Side-chain choices in a minibinder for a KilA-N domain-containing protein

The target is a KilA-N domain-containing protein from Trichomonas vaginalis, or possibly one domain of it: MRKEMENKLEAKDKSIQKRIPRSVPKGKEKNYKYMIYTEEMENEEDKDMVMLHLVRRNNKSFYDLAKIYKSDKNWFYRENLPISMTPNEDVKQIVQDTLPQTHYDMKGCTILTFKEDLPLLKEKITEYFDNFKQAE

The starting design is a 79-residue minibinder: SRVMELKEEIGELLERVRERFKREGKSYEDYKEDFARIRELLEELKEALKASPNSADRGAIKAYRDLRRRLRRLVKAAQ

In silico complex, binder last:
Amino acid sequence: MRKEMENKLEAKDKSIQKRIPRSVPKGKEKNYKYMIYTEEMENEEDKDMVMLHLVRRNNKSFYDLAKIYKSDKNWFYRENLPISMTPNEDVKQIVQDTLPQTHYDMKGCTILTFKEDLPLLKEKITEYFDNFKQAE
Amino acid sequence: SRVMELKEEIGELLERVRERFKREGKSYEDYKEDFARIRELLEELKEALKASPNSADRGAIKAYRDLRRRLRRLVKAAQ
């Protein structure tokens, strides 16, 4: 139906949100950034846990995250991502494949987990991004 | 599983305190030992979450936090 086809689907909702330049051609990976940032828990009994926030943005909308990006909450960062990459889904799958189900909970783009699991998660997520093979 | 047993035991203790609040009023001193026991079990539950093998008990860490929240509410209500 909508065709096209071309993947305007991803960008379209369309229209009623800001018209982010959907005319950006496929393959302009340097226009996209990915960050996972941490949020500390409020209660002392939860201080061995952490909330991870999964965020993919283009360069224009990443500006809203500049303060977090420059802070020590910035836990994992990559740029120049292919538009076809689905990093939030893939990172969630990595968490599920890596950790026991009693170690995490997920809701939307957030993941609750133990701080002691972060080094292993970072290793696996780093391997995923470093070894990602995009169609050429 | 140990996680399931602890969740069930903690839930029962919390509910018993809540029911007694309805009947007998709310006094921290009368429930101090119950609160201490529930805190001990919550620590055991947290350690059991960390020690669990990869299992199907999805969201158990969120259940742990919900139980912690229920205890905090009862303690506050008793004061």
């Amino acid at each position: 139906m909508r065709k096209e086809m071309e993947n305007k689907l991803e960008a379209k909702d369309k229209s009623i949100q800001k018209r982010i330049p959907r005319s950006v051609p496929k393959g302009k990976e340097k226009n996209y950034k990915y960050m996972i940032y941490t949020e500390e828990m409020e209660n002392e009994e939860d201080k061995d846990m952490v909330m991870l926030h999964l965020v993919r943005r283009n360069n224009k909308s990443f500006y809203d995250l500049a303060k977090i990006y420059k802070s020590d909450k910035n836990w994992f960062y990559r740029e120049n991502l292919p538009i076809s990459m689905t990093p939030n889904e893939d990172v969630k799958q990595i968490v599920q494949d890596t950790l026991p189900q009693t170690h995490y909970d997920m809701k939307g783009c957030t993941i609750l987990t133990f701080k002691e699991d972060l080094p292993l998660l970072k290793e696996k997520i780093t391997e995923y991004f470093d070894n990602f093979k995009q169609a050429e | 599983s140990r996680v399931m047993e602890l969740k069930e035991e903690i839930g029962e203790l919390l509910e018993r305190v809540r029911e007694r609040f309805k009947r007998e009023g709310k006094s921290y001193e009368d429930y101090k030992e119950d609160f201490a026991r529930i805190r001990e079990l919550l620590e055991e539950l947290k350690e059991a979450l960390k020690a669990s093998p990869n299992s199907a008990d999805r969201g158990a860490i969120k259940a742990y936090r919900d139980l912690r929240r229920r205890l905090r509410r009862l303690v506050k209500a008793a004061q």

The target site has a hydrophobic patch formed by strand residues Met49, Leu112 and Phe114. It also includes the stretch from Pro100 to Asp105 and the acidic residues Glu45, Asp46, Asp48 and Glu116. The binder meets it with helices 2 and 3 and the loop between them.

None of these binders has been made or assayed, so all structures and outcomes are predictions. Each candidate is built on and compared with the baseline, the best design so far. Substitutions are always in the binder.

1. Problem: Ile61, on binder helix 3, rests against target Met49, Tyr104, Asp105, Leu112, Thr113 and Phe114. What does I61V do? Solution: Predicted affinity increases, and this candidate becomes the baseline. Val61 keeps target Tyr104, Asp105 and Leu112 but exchanges the others for Thr102 and His103. Binder Lys46 gains a salt bridge to target Asp46, while binder Lys50 loses one to target Glu116. The smaller side chain may let this particular interface settle differently.

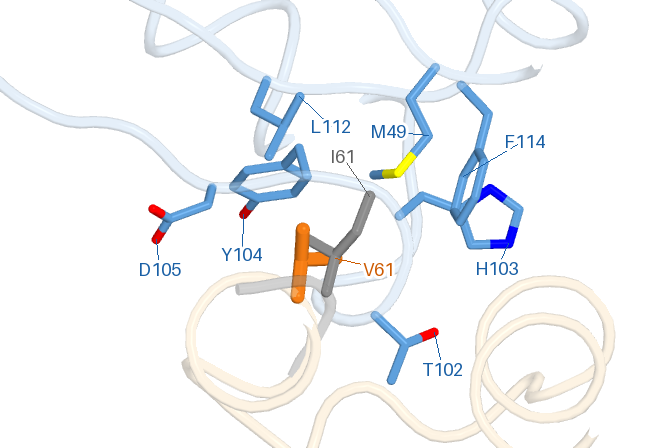
I61V among target Met49, Thr102, His103, Tyr104, Asp105, Leu112 and Phe114, with the old side chain gray, the new one orange and target residues blue. Throughout, dashed lines are the polar contacts of just the one model drawn; the description keeps to bonds found in a majority of the models.

2. Problem: Ser52, in the binder loop, lies against target Thr102. How does S52V fare? Solution: It is expected to hurt greatly, so serine stays. Val52 only grazes target Pro100 and His103, and the bridge from binder Lys46 to target Asp46 disappears. A branched, nonpolar residue probably fits this spot poorly.

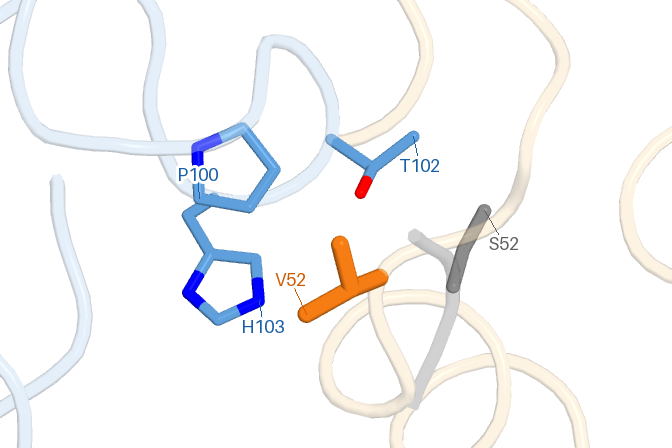
S52V beside target Pro100, Thr102 and His103.

3. Problem: Ala60, on helix 3, hardly reaches target Thr102. What follows from A60L? Solution: Predicted affinity is about unchanged, and alanine is retained. Leucine makes equally faint contact with target Thr102, suggesting that its extra bulk finds little to cover.

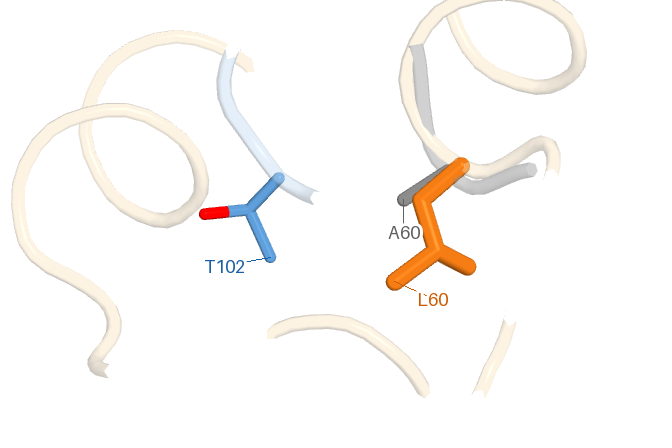
A60L near target Thr102.

4. Problem: Lys50, on helix 2, forms a salt bridge with target Asp48, leans on Phe114 and makes a backbone hydrogen bond to His103. What is the effect of K50V? Solution: The candidate is predicted to bind far worse and is dropped. Val50 preserves the contacts with target His103 and Phe114, but the salt bridge is gone. A long, positive side chain seems valuable beside this acidic surface.

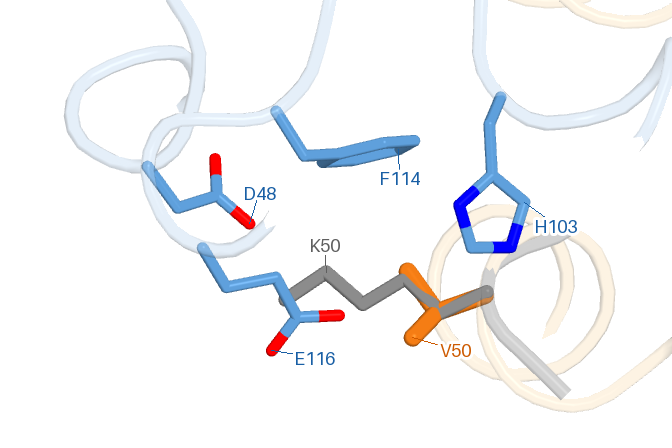
K50V with target Asp48, His103, Phe114 and Glu116.

5. Problem: Tyr64, on helix 3, hydrogen-bonds to target Asp46. How does Y64Q compare? Solution: Predicted affinity decreases sharply, and the baseline stands. Gln64 loses that bond and only brushes target Met49, while binder Lys46 loses its bridge to target Asp46. Glutamine probably offers too little nonpolar surface next to the hydrophobic patch.

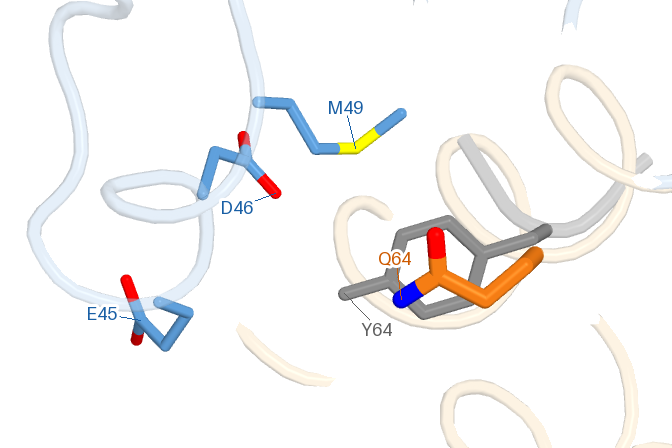
Y64Q near target Glu45, Asp46 and Met49.

6. Problem: Leu49, on helix 2, contacts target Thr102 and Phe114, and its backbone hydrogen-bonds to Thr102 and His103. What happens with L49V? Solution: The substitution is predicted to be harmless, with no clear gain, and is not carried forward. Val49 still sits against target Thr102 and Phe114 and keeps the bond to Thr102. A smaller hydrophobic residue apparently suffices.

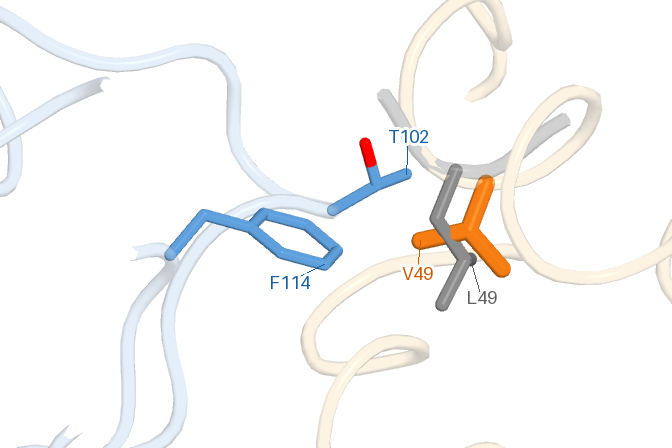
L49V beside target Thr102 and Phe114.

7. Problem: The same binder Leu49 lies against target Thr102 and Phe114. What does L49R do? Solution: It is predicted to be very harmful, so leucine remains. The complex cannot be modelled reliably, leaving no new contacts to interpret. One plausible reason is the cost of burying a charged group against a hydrophobic surface.

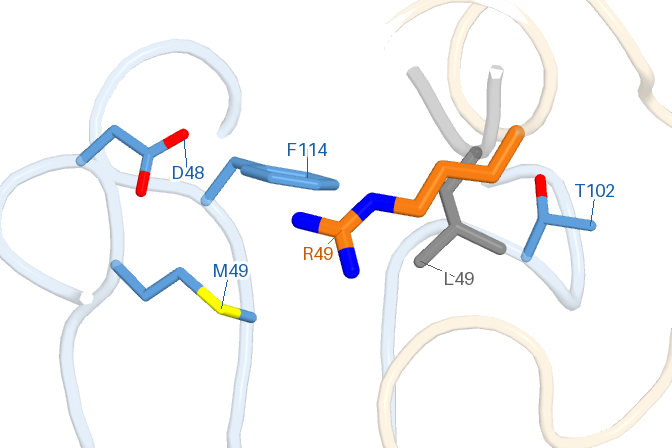
L49R with target Asp48, Met49, Thr102 and Phe114.

8. Problem: Arg58, in the binder loop, touches target Gln101 and makes a backbone hydrogen bond to it. How does R58A fare? Solution: Predicted affinity holds roughly steady, and the baseline is kept. Ala58 scarcely meets target Gln101, but binder Ser52 gains a backbone hydrogen bond to target Thr102. Either the arginine contributes little or the new bond offsets its loss.

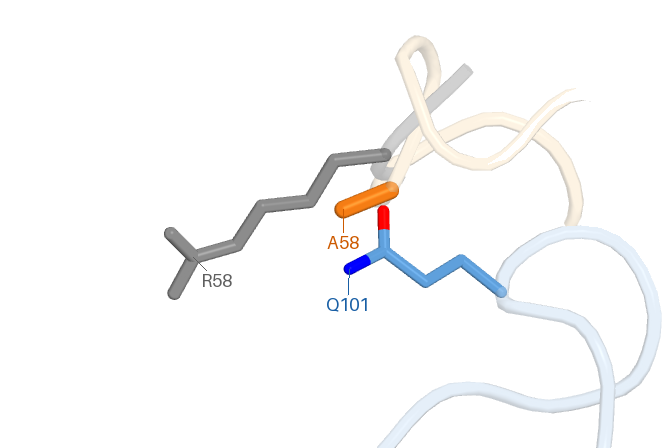
R58A near target Gln101.

9. Problem: Lys62, on helix 3, has only a glancing contact with target Asp105. What follows from K62R? Solution: It is expected neither to help nor to hurt, and lysine stays. Arg62 lies against target Asp105, forms a salt bridge with it and hydrogen-bonds to the backbone of Met106. These added contacts do not explain the flat result.

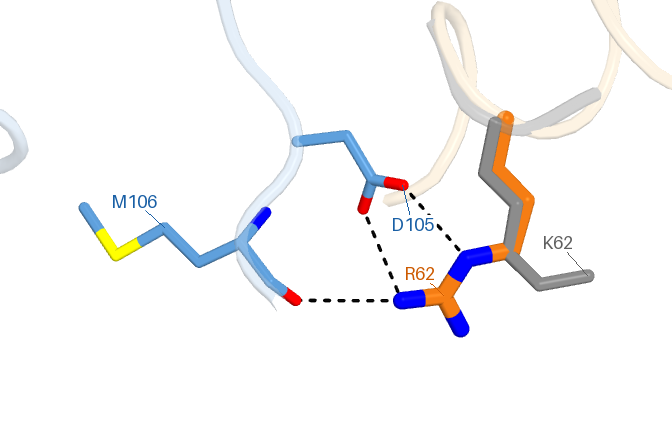
K62R beside target Asp105 and Met106.

10. Problem: Binder Tyr64 still makes its hydrogen bond to target Asp46. What is the effect of Y64L? Solution: This candidate is predicted to bind better and becomes the baseline, now I61V+Y64L. Leu64 settles against target Met49 and Phe114. Binder Lys50 regains its bridge to target Glu116, and binder Gly59 forms a backbone-to-backbone hydrogen bond with target Gln101. Covering the hydrophobic patch likely outweighs the polar links lost at target Glu45 and Asp46, a trade that glutamine does not offer.

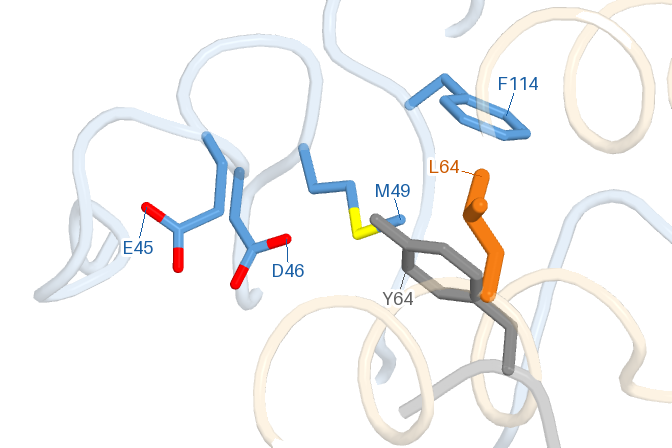
Y64L with target Glu45, Asp46, Met49 and Phe114.

11. Problem: Binder Val61 now contacts target Met49, His103, Tyr104, Leu112 and Phe114, and shares a backbone hydrogen bond with Thr102. What does the reversal V61I do? Solution: Predicted affinity hardly moves, so valine stays. Ile61 keeps all these contacts and adds target Thr113. Valine's earlier advantage seems to depend on its surroundings, since it fades with binder Leu64 present.

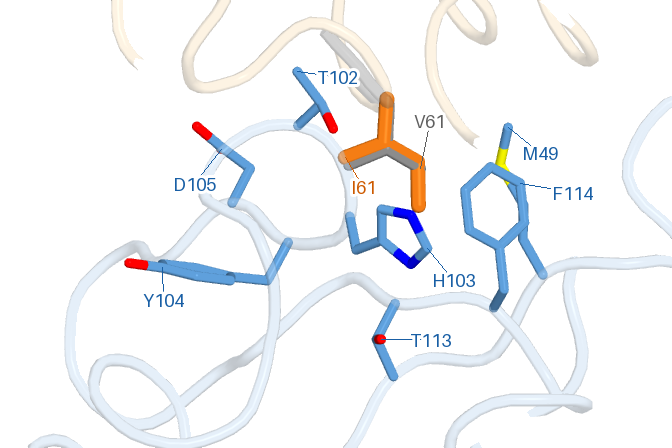
V61I among target Met49, Thr102, His103, Tyr104, Thr113 and Phe114.

12. Problem: Lys46, on helix 2, bridges to target Asp48 and touches Phe114. In the binder loop, Pro53 has no lasting target contact and Gly59 bonds to the backbone of target Gln101, while Ala60 on helix 3 rests on target Thr102. How does K46F+P53D+G59N+A60S fare? Solution: The set is expected to hurt severely and is discarded. Phe46 touches target Asp48 and Phe114 without a salt bridge, and binder Asp53 finds no stable partner. Binder Asn59 loses the backbone bond, and Ser60 only skims target Asp105. The lost charge pair and the loss of glycine's backbone freedom are plausible causes, but no single substitution can be blamed.

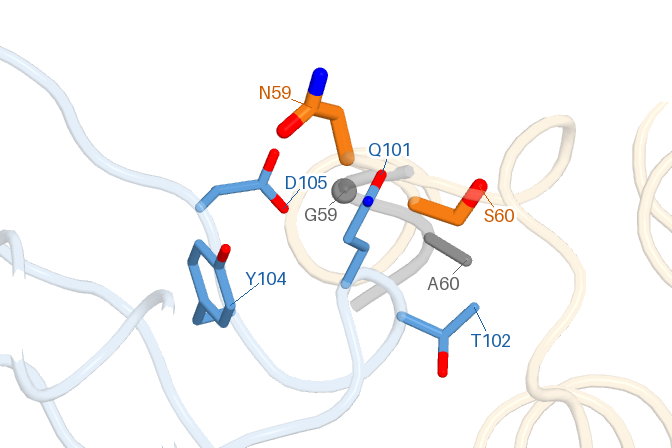
The G59N+A60S substitutions near target Gln101, Thr102, Tyr104 and Asp105.

13. Problem: Arg65, on helix 3, lies along target Met41, Met49 and Leu112. What happens with R65L? Solution: Predicted affinity decreases, and the baseline stands. Leu65 keeps target Met49 and Leu112 but exchanges Met41 for Asp46. Binder Ala60 loses its contact with target Thr102, and binder Val61 its backbone bond to that residue. Those losses, or the removal of a positive charge near acidic residues, may account for the cost in this setting.

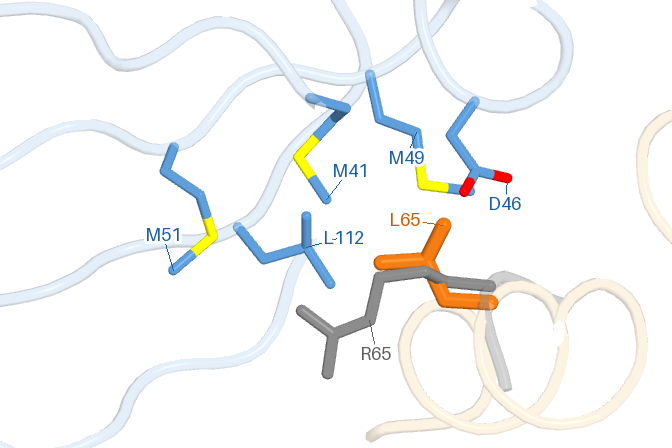
R65L with target Met41, Asp46, Met49, Met51 and Leu112.

14. Problem: Binder Leu49 still contacts target Thr102 and Phe114, with a backbone hydrogen bond to Thr102. How does L49N compare? Solution: The candidate is predicted to bind much worse and is set aside. Asn49 touches target Phe114 and makes backbone bonds to Thr102 and His103, but no longer nestles against Thr102. Together with the valine and arginine results, this suggests that the position needs a nonpolar side chain.

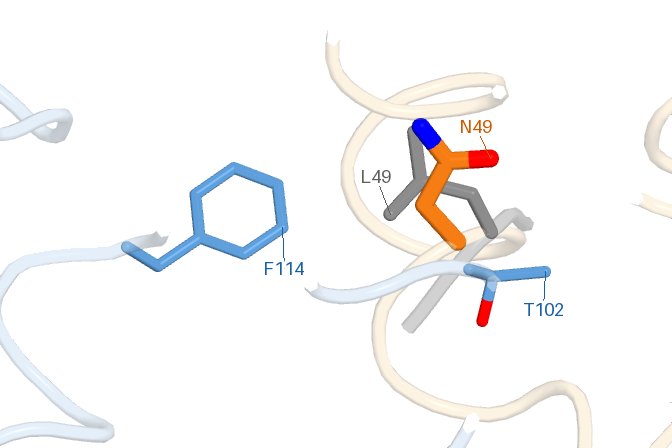
L49N beside target Thr102 and Phe114.

15. Problem: Binder Leu49 meets target Thr102 and Phe114, and Ser55 in the binder loop grazes target Gln101. Binder Val61 covers the hydrophobic patch along with target His103 and Tyr104, while binder Arg65 touches target Met41, Met49 and Leu112. What does L49I+S55P+V61I+R65L do? Solution: The combination is predicted to be helpful and becomes the baseline. Ile49 and Pro55 keep their predecessors' contacts, Ile61 adds target Thr113, and Leu65 adds target Asp46 without giving up Met41. Binder Lys50 also comes to rest against target His103 and Phe114. Since V61I alone is neutral and R65L alone is predicted to hurt, the substitutions may fit better together, but the gain cannot be assigned to any one.

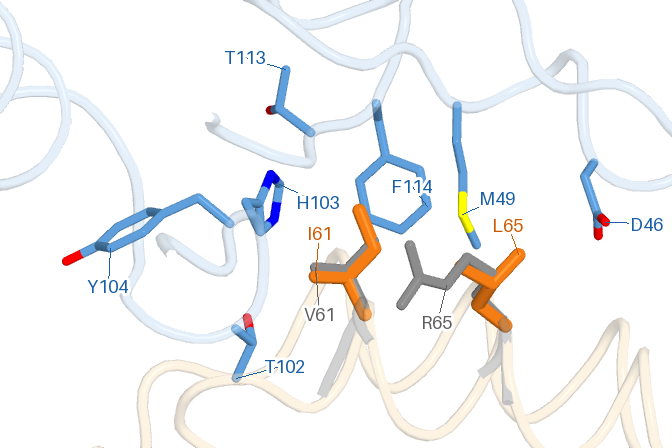
The V61I+R65L substitutions among target Asp46, Met49, Thr102, His103, Tyr104, Thr113 and Phe114.

16. Problem: Binder Lys50 now bridges to target Glu116, lies against His103 and Phe114, and makes a backbone hydrogen bond to His103. What follows from K50H? Solution: It is expected to hurt, so lysine is retained. His50 keeps target Phe114 but loses His103, and its link to Glu116 becomes a hydrogen bond. Shorter and mostly uncharged, histidine probably lacks the reach and charge that valine also lacks.

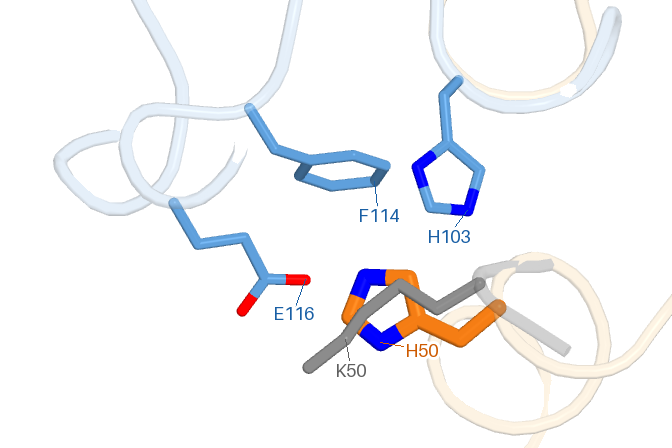
K50H with target His103, Phe114 and Glu116.

The best design overall is candidate 15, which has a confidently modelled interface and is predicted to bind far better than the start. With binder position 61 back at isoleucine, its net change is L49I+S55P+Y64L+R65L.

Its sequence is: SRVMELKEEIGELLERVRERFKREGKSYEDYKEDFARIRELLEELKEAIKASPNPADRGAIKALLDLRRRLRRLVKAAQ

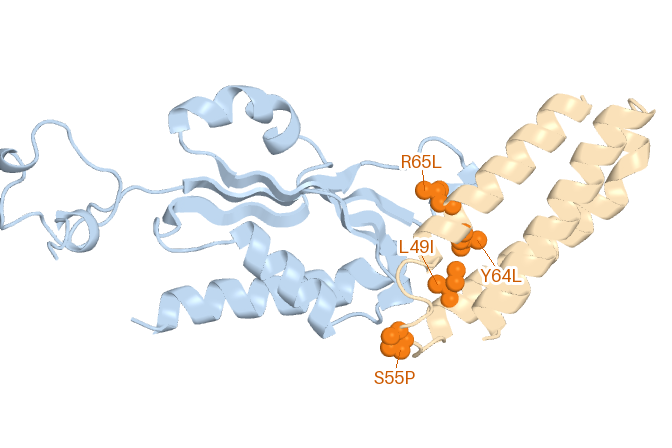
The whole final complex, with the target pale blue, the binder pale orange and the side chains that differ from the start as orange spheres.

The predictions favor a binder that covers target Met49, Leu112 and Phe114 with aliphatic side chains. That means leucine, valine or isoleucine at binder position 49, valine or isoleucine at 61, and leucine at 64. Ile49, Pro55 and Leu65 are supported only as part of a combination.

Around this core, the modelled interface pairs positive side chains with the target's acids. Binder Lys50, reaching target Glu116, has the strongest support. Binder Lys46, Arg68 and Arg72 also form salt bridges, though no candidate isolates their contributions. Near target Gln101 and Thr102, the predictions favor a small residue, serine, at binder position 52 and, less certainly, glycine at 59.

The choices predicted to be harmful are polar or charged residues at binder position 49, shorter uncharged ones at 50, valine at 52 and glutamine at 64. More bulk at 60 or an added salt bridge from 62 brings no predicted gain.